# Refining a nanobody against an Fe-S oxidoreductase

The target is an Fe-S oxidoreductase from Actinomycetes, or possibly one domain of it.

Target sequence: MSDERPLFSALRAAARSSWQSTVVTALALLYARMLGAKPRFEGRTRLFIASGMRGGFARAGTTVGGVFLTGKDPSARLIRHESVHADQWARYGFTFPVRYWIEELRNPRGKNRFEIEAGLEDGGYVG

Starting nanobody: EVQLVESGGGVVQPGRSLRLSCAASGFTFGNYAMHWVRQAPGKGLEWIGNIDLFGETKYNPSLKSLVTISRDDSTNTLYLQMNSLRAEDTAIYYCARSEYVLTDFILRLYFYWGKGTLVTVSS

Backbone model:
């Protein structure tokens, strides 16, 4: 029948109640729907998972606001990793992509502090 | 195609234990919450409990002391351990996958059900 989780509630949960991340999350959901994904909401991690996208720049996997955009259904460990990126989006808001890219330039891949916080093993960074 | 096939049902004496299995295929089992639900003759559906993708469980308070749910993601199998079985535990037992999916602008709860396995607790 009707779900027990209204869209607004799930949107706010995925955005960790950040108004900036709520905006980003809503736009990411629209983008995913346009590319053919049927986003599902994972309640434990408070993350939308938009798998099955048939193209687009985020097909390889990235979290935008509270939405994990991916081409294939992810593992539970990767979902946990990406849920920390949703926390980071809520913490830094619209500035997070810029902060992430500056950090990536200075400390790439497994040395990036945002990736360390998200859990290197869960994210596939070994060593 | 999503498929859930329960097994392990049958006739069992009161006071005994029984373990049910649910074989899953057609989806990535390890990243979904899974549920057990039962239906006694002439009764409605009764939720037994669930287990999330990280292995954490929640149970119907009235059954919590009698049941244990577990999962083995390497074999795509969901388990229900039932102890101290009573005649009122006679039912068809179903496993189910649930998910919230964004359709249009509404987040809807979907269930995928197995065929069920009959457990009869009888002297």
């Amino acid at each position: 029948m009707s779900d027990e989780r209204p869209l607004f509630s799930a949107l706010r949960a995925a955005a960790r109640s950040s108004w900036q991340s709520t905006v980003v999350t809503a736009l990411a959901l629209l983008y995913a729907r346009m590319l053919g994904a049927k986003p599902r909401f994972e309640g434990r991690t408070r993350l939308f998972i938009a798998s099955g996208m048939r193209g687009g720049f985020a097909r390889a996997g990235t979290t935008v606001g509270g939405v994990f955009l991916t081409g294939k259904d992810p593992s539970a460990r990767l979902i946990r990793h990406e849920s920390v990126h949703a926390d980071q989006w809520a913490r830094y808001g619209f500035t997070f992509p810029v902060r992430y890219w500056i950090e990536e330039l200075r400390n790439p891949r497994g040395k990036n502090r945002f990736e360390i916080e998200a859990g290197l093993e869960d994210g596939g960074y070994v060593g | 195609e999503v498929q859930l096939v329960e097994s392990g049902g049958g006739v069992v004496q009161p006071g005994r234990s029984l373990r049910l299995s649910c074989a899953a295929s057609g989806f990535t089992f390890g990243n979904y919450a899974m549920h057990w639900v039962r239906q006694a003759p002439g009764k409605g559906l009764e939720w037994i409990g669930n287990i999330d993708l990280f292995g954490e469980t929640k149970y119907n308070p009235s059954l919590k002391s009698l049941v244990t749910i577990s999962r083995d993601d390497s074999t795509n199998t969901l388990y229900l351990q039932m102890n101290s079985l009573r005649a009122e535990d006679t039912a068809i037992y179903y496993c189910a996958r649930s998910e919230y999916v964004l359709t249009d602008f509404i987040l809807r709860l979907y269930f995928y059900w197995g065929k069920g396995t009959l457990v009869t607790v009888s002297s």

The site spans a target strand (Arg40 to Glu42), neighbouring helices and loops, and the N-terminal tail, mixing charged side chains with hydrophobic patches. Residues are numbered sequentially along each chain, without an antibody numbering scheme.

All structures and binding outcomes here are computed predictions, untested by experiment. Each mutant is built from and compared with the parent, the best design so far.

## 1. Asn31→Tyr and Asp52→Glu

In CDR1, Asn31 hydrogen-bonds to target Arg40 and the Pro74 backbone, and rests against Ile79. In CDR2, Asp52 forms a salt bridge with target Arg44.

When both substitutions enter the parent, predicted binding declines sharply. No reliable pose emerges, and the pair is dropped. Both side chains grow, so crowding is plausible, but neither can be blamed individually.

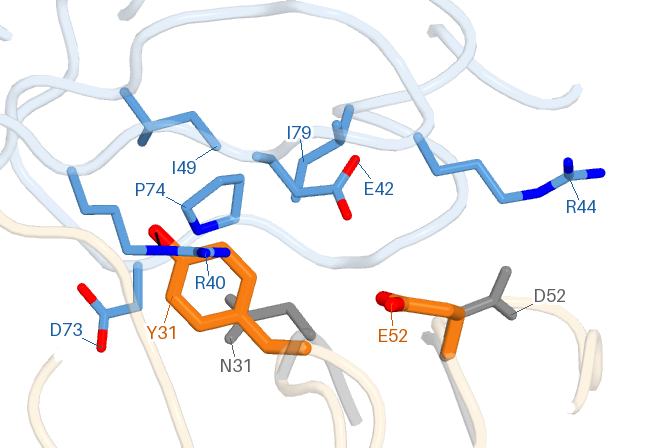
Asn31→Tyr and Asp52→Glu, with old side chains gray, new ones orange and target residues, including Arg40, Arg44 and Pro74, blue. These views use one predicted model apiece and draw its polar contacts as dashes; a bond that most other predictions lack is treated as absent in the text.

## 2. Phe105→Tyr and Leu109→Asp

In CDR3, Phe105 grazes target Leu7 and Leu30, while Leu109 lies against target Asp3.

Assessed with both changes, the mutant underperforms the parent in predicted binding and is set aside. It docks differently, and neither new residue keeps a stable contact. Repulsion between Asp109 and target Asp3 may contribute.

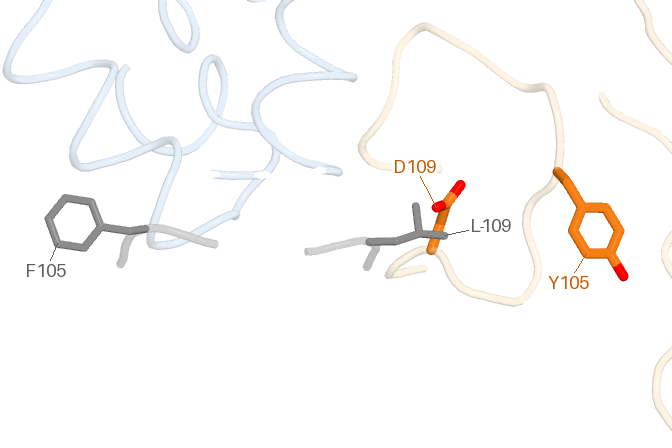
Phe105→Tyr and Leu109→Asp, with the parent overlaid on the mutant's pose.

## 3. Phe54→Asp and Glu56→Gln

In CDR2, Phe54 sits against target Arg44, Thr45, Ala76 and Arg80, and Glu56 pairs with Arg44's charge.

Upon these substitutions, the complex is predicted to form far less readily, so the parent stays. There is no dependable pose to inspect. Partly burying a charge at position 54 could be costly, as could losing the salt bridge.

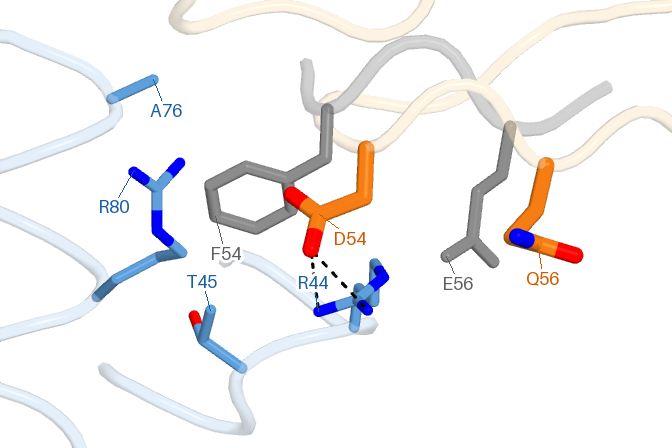
Phe54→Asp and Glu56→Gln beside target Arg44, Thr45, Ala76 and Arg80.

## 4. Phe54→Lys

The same ring, which touches target Arg44 and Arg80, now changes alone.

When lysine is introduced, predicted binding falls steeply, and the mutant is discarded. It finds no convincing pose, perhaps because the nearby arginines repel the added positive charge.

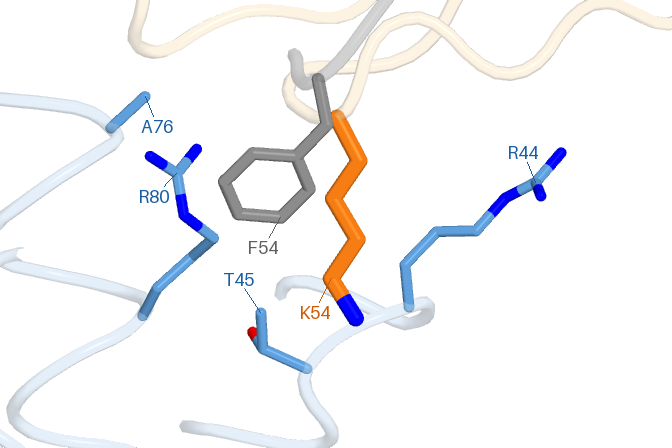
Phe54→Lys beside target Arg44, Thr45, Ala76 and Arg80.

## 5. Leu53→Phe

Leu53, also in CDR2, nestles against target Glu42 and Ala76.

Assessed with phenylalanine here, the binder is predicted to fall far short of the parent, which is kept. Its placement on the target is uncertain. Both residues are hydrophobic, so the ring's greater size and rigidity are the likelier problem.

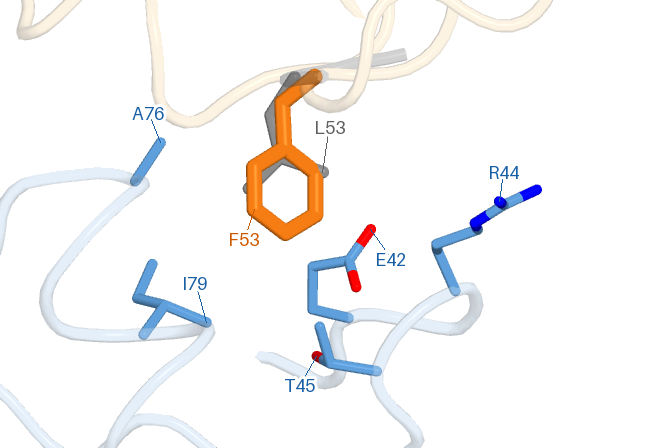
Leu53→Phe near target Glu42, Ala76 and Ile79.

## 6. Leu53→Phe and Phe54→Leu

These substitutions swap neighbours that both touch target Ala76. Leu53 also reaches target Glu42, and Phe54 reaches Arg44, Thr45 and Arg80.

Upon the swap, the complex is expected to form much less readily, and the parent stands. Again no pose can be trusted. Shrinking position 54 apparently does not compensate for a ring at 53.

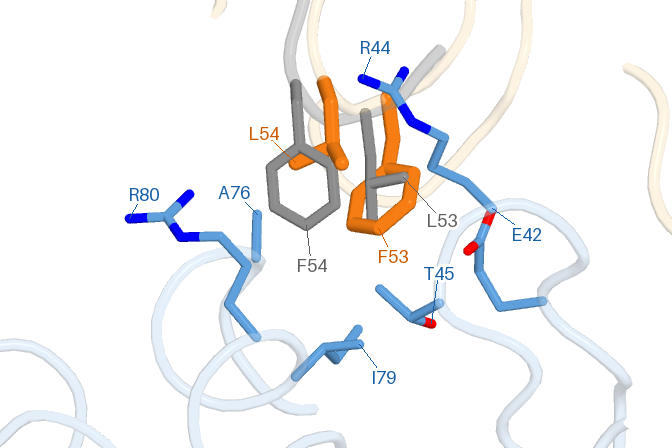
Leu53→Phe and Phe54→Leu near target Glu42, Arg44, Ala76 and Arg80.

## 7. Thr103→Glu and Phe111→Tyr

In CDR3, Thr103 only brushes target Arg33, and Phe111 has no lasting contact.

When this pair is introduced, predicted binding improves, and the mutant becomes the parent. Glu103 lies along target Lys38 and forms a salt bridge with it, while binder Asp52 gains packing against target Arg44. Tyr111 remains unengaged. The new charge pair is the likeliest benefit, though neither substitution is tested alone.

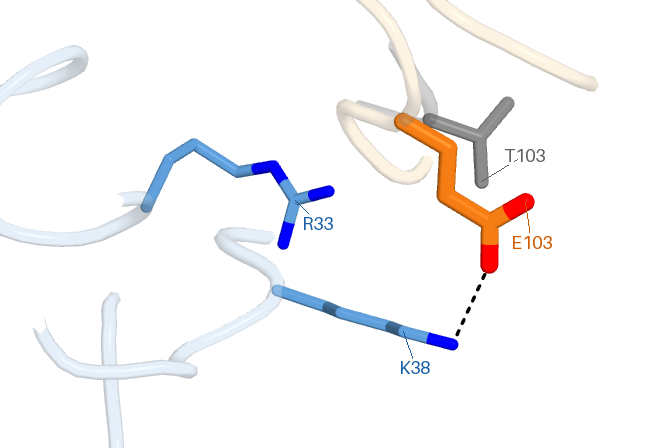
Thr103→Glu with target Arg33 and Lys38.

## 8. Phe105→Gly and Leu107→Phe

In this parent's CDR3, Phe105 skims target Leu7, and Leu107 contacts target Leu7 and Phe48.

Assessed together, the substitutions leave predicted binding far below the parent's and are dropped. No credible pose is found. Glycine may loosen the loop, or the larger residue at 107 may fit poorly.

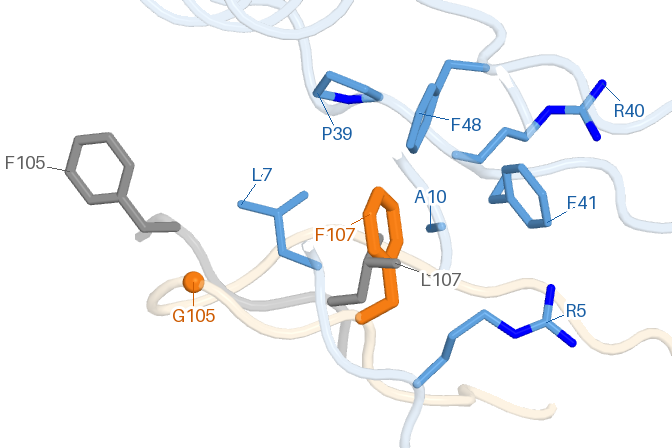
Phe105→Gly and Leu107→Phe near target Arg5, Leu7, Phe41 and Phe48.

## 9. Asn31→Ser

Binder Asn31 now hydrogen-bonds to target Arg40, Asp73 and the Pro74 backbone, and touches Ile79.

Upon the change to serine, the complex is predicted to form more readily, and Ser31 is carried forward. It keeps only the Pro74 bond. Binder Tyr32 settles against target Asp73, while binder Thr28 loses its hydrogen bond there, and Asp52 and Glu103 lose some packing. These contacts do not readily explain the gain; a smaller residue may sit against the target loop with less strain.

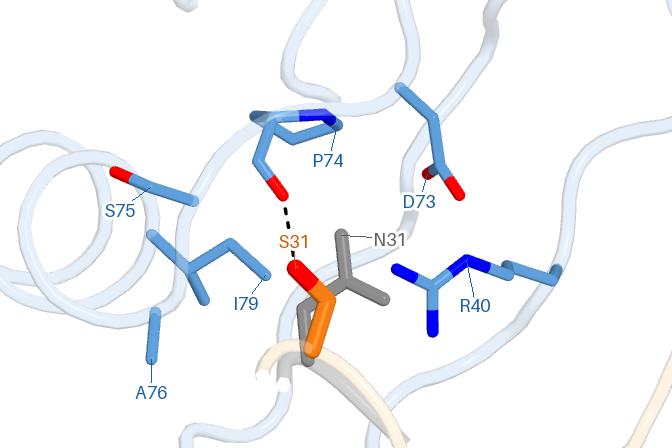
Asn31→Ser among target Arg40, Asp73, Pro74 and Ile79.

## 10. Leu53→Phe and Tyr111→Ile

Leu53 is now surrounded by target Glu42, Arg44, Ala76 and Ile79, and Tyr111 touches target Met1.

When both are replaced, modelled binding declines, so the parent is retained. Phe53 loses the Arg44 contact, its neighbour Phe54 leaves target Ala76, and Ile111 has no stable partner. This fits the earlier indication that a ring suits position 53 poorly, although Ile111 may share the cost.

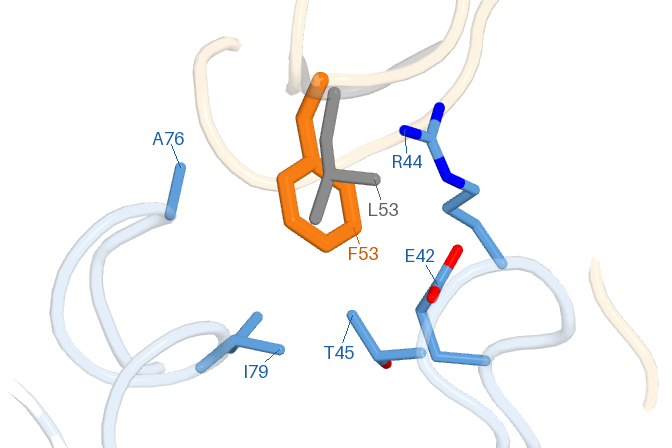
Leu53→Phe among target Glu42, Arg44, Ala76 and Ile79.

## 11. Leu107→Glu and Tyr111→Phe

Leu107 makes a backbone hydrogen bond with target Arg5 and leans on Arg5, Phe41 and Phe48. Tyr111 meets target Met1.

Assessed with these changes, the binder is predicted to underperform the parent by a wide margin and is discarded. Glu107 keeps most contacts but trades Phe48 for target Ala10, and Phe111 still meets Met1. The probable cost is stripping water from a carboxylate beside hydrophobic residues.

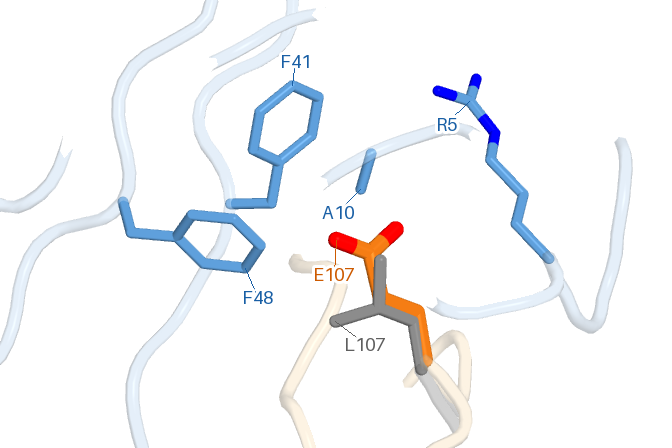
Leu107→Glu with target Arg5, Ala10, Phe41 and Phe48.

## 12. Ser31→Asn and Ile106→Thr

Ser31 hydrogen-bonds to the target's Pro74 backbone, and Ile106 in CDR3 rests on target Glu4.

Upon these substitutions, the complex is expected to form less readily, and neither is kept. Asn31 recovers its earlier contacts, but binder Tyr32 stops packing against target Asp73. Thr106 scarcely reaches Glu4, and binder Arg108 loses its salt bridge to that residue. Either substitution could be responsible.

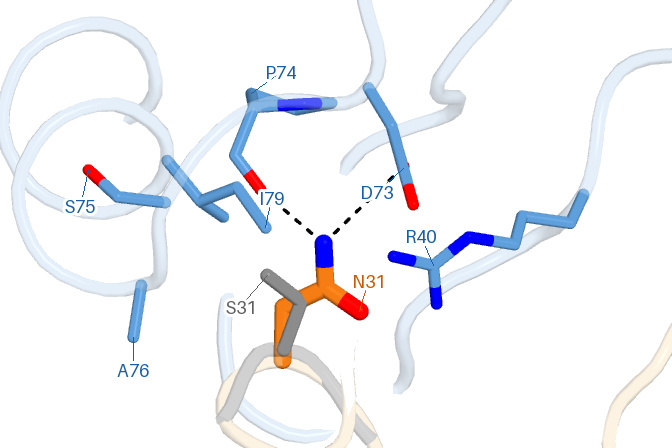
Ser31→Asn near target Arg40, Asp73, Pro74 and Ile79.

## 13. Phe54→Ser

Phe54 still spans target Arg44, Thr45, Ala76 and Arg80.

When serine takes its place, predicted binding holds about steady, and the parent keeps phenylalanine. Ser54 touches only Arg44. Elsewhere, binder Ser31 gains a hydrogen bond to target Arg40, and Leu107 leaves target Phe48. The ring seems dispensable in this parent, suggesting that the earlier lysine mutant suffers more from its new side chain than from lost packing.

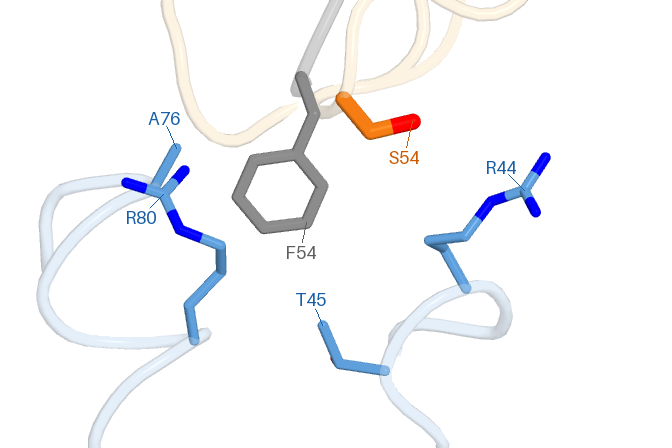
Phe54→Ser beside target Arg44, Thr45, Ala76 and Arg80.

## 14. Ser98→Val and Leu109→Val

In CDR3, Ser98 has no persistent target contact. Leu109 lies along target Met1, Ser2 and Asp3, sharing a backbone hydrogen bond with Asp3.

Assessed with both valines, the mutant outperforms the parent in predicted binding and replaces it. Val98 makes no stable contact, and Val109 only grazes target Asp3 and Glu4. Binder Ile106 and Leu107 also lose contacts, while Ser31 gains a hydrogen bond to the target's Ala76 backbone and Glu103 regains packing against Lys38. The contacts offer no clear explanation, though either β-branched valine might help shape CDR3.

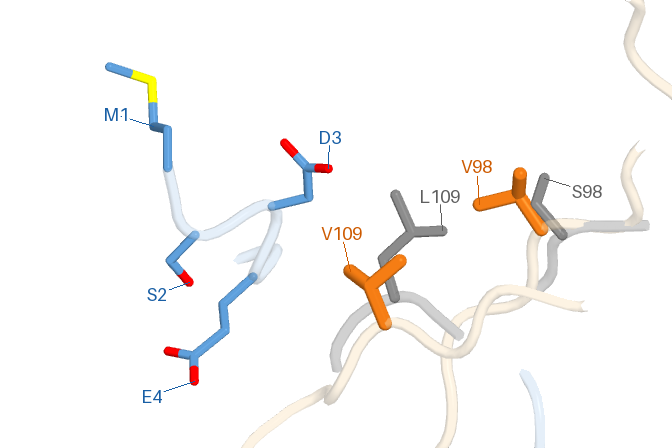
Ser98→Val and Leu109→Val with target Met1, Ser2, Asp3 and Glu4.

## 15. Ser31→Asn

Ser31 now hydrogen-bonds to the backbones of target Pro74 and Ala76.

Upon this lone substitution, the complex is predicted to form far less readily, so serine stays. Asn31 bonds to target Arg40, Asp73 and Pro74 but not Ala76, and binder Tyr32 again loses its packing against Asp73. Asparagine's bonds probably come at the expense of the surrounding fit.

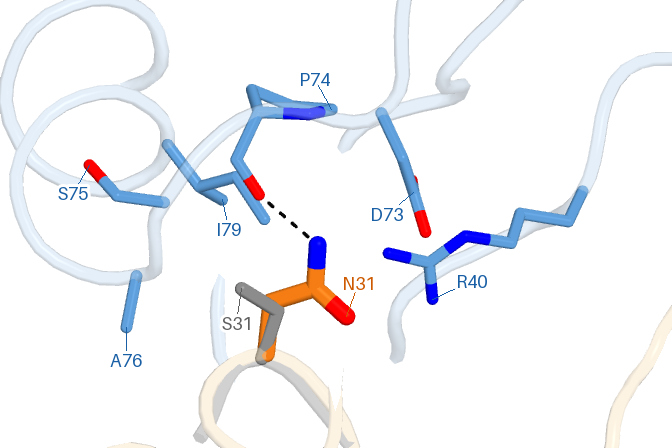
Ser31→Asn near target Arg40, Asp73, Pro74 and Ala76.

## The resulting design

Mutant 14 is the best overall, carrying Asn31→Ser, Ser98→Val, Thr103→Glu, Leu109→Val and Phe111→Tyr. Its predicted binding is far better than the starting nanobody's, and its interface is modelled with confidence.

Final sequence: EVQLVESGGGVVQPGRSLRLSCAASGFTFGSYAMHWVRQAPGKGLEWIGNIDLFGETKYNPSLKSLVTISRDDSTNTLYLQMNSLRAEDTAIYYCARVEYVLEDFILRVYYYWGKGTLVTVSS

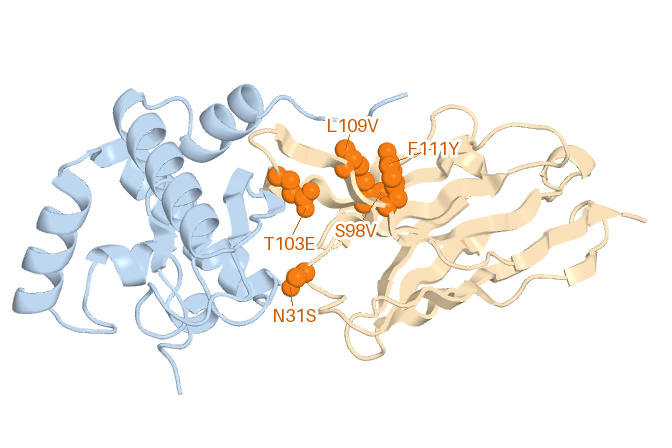
The final complex, with the target pale blue, the binder pale orange and side chains that differ from the start as orange spheres.

## What this target wants from a binder

In CDR1, the predictions favor a small hydrogen-bonding serine at 31, facing the backbone of target Pro74 and Ala76. Beside it, Tyr32 engages target Arg40 and Asp73. In CDR2, they favor leucine at 53 and retain Asp52 opposite target Arg44, while position 54 accepts phenylalanine or serine.

In CDR3, Tyr100 and Leu102, neither of them varied, pair backbone to backbone with target Phe41 and Pro39, and Leu102 covers target Leu7 and Leu29. The predictions favor an acidic residue at 103 facing target Lys38, an aliphatic leucine at 107, and valines at 98 and 109, although these preferences all come from paired substitutions.

The clearest things to avoid are asparagine at 31, phenylalanine at 53 and lysine at 54. Paired substitutions also cast doubt on tyrosine at 31, glycine at 105 and acidic residues at 54, 107 or 109. Overall, the predictions favor suitable size and well-placed charge over simply adding contacts.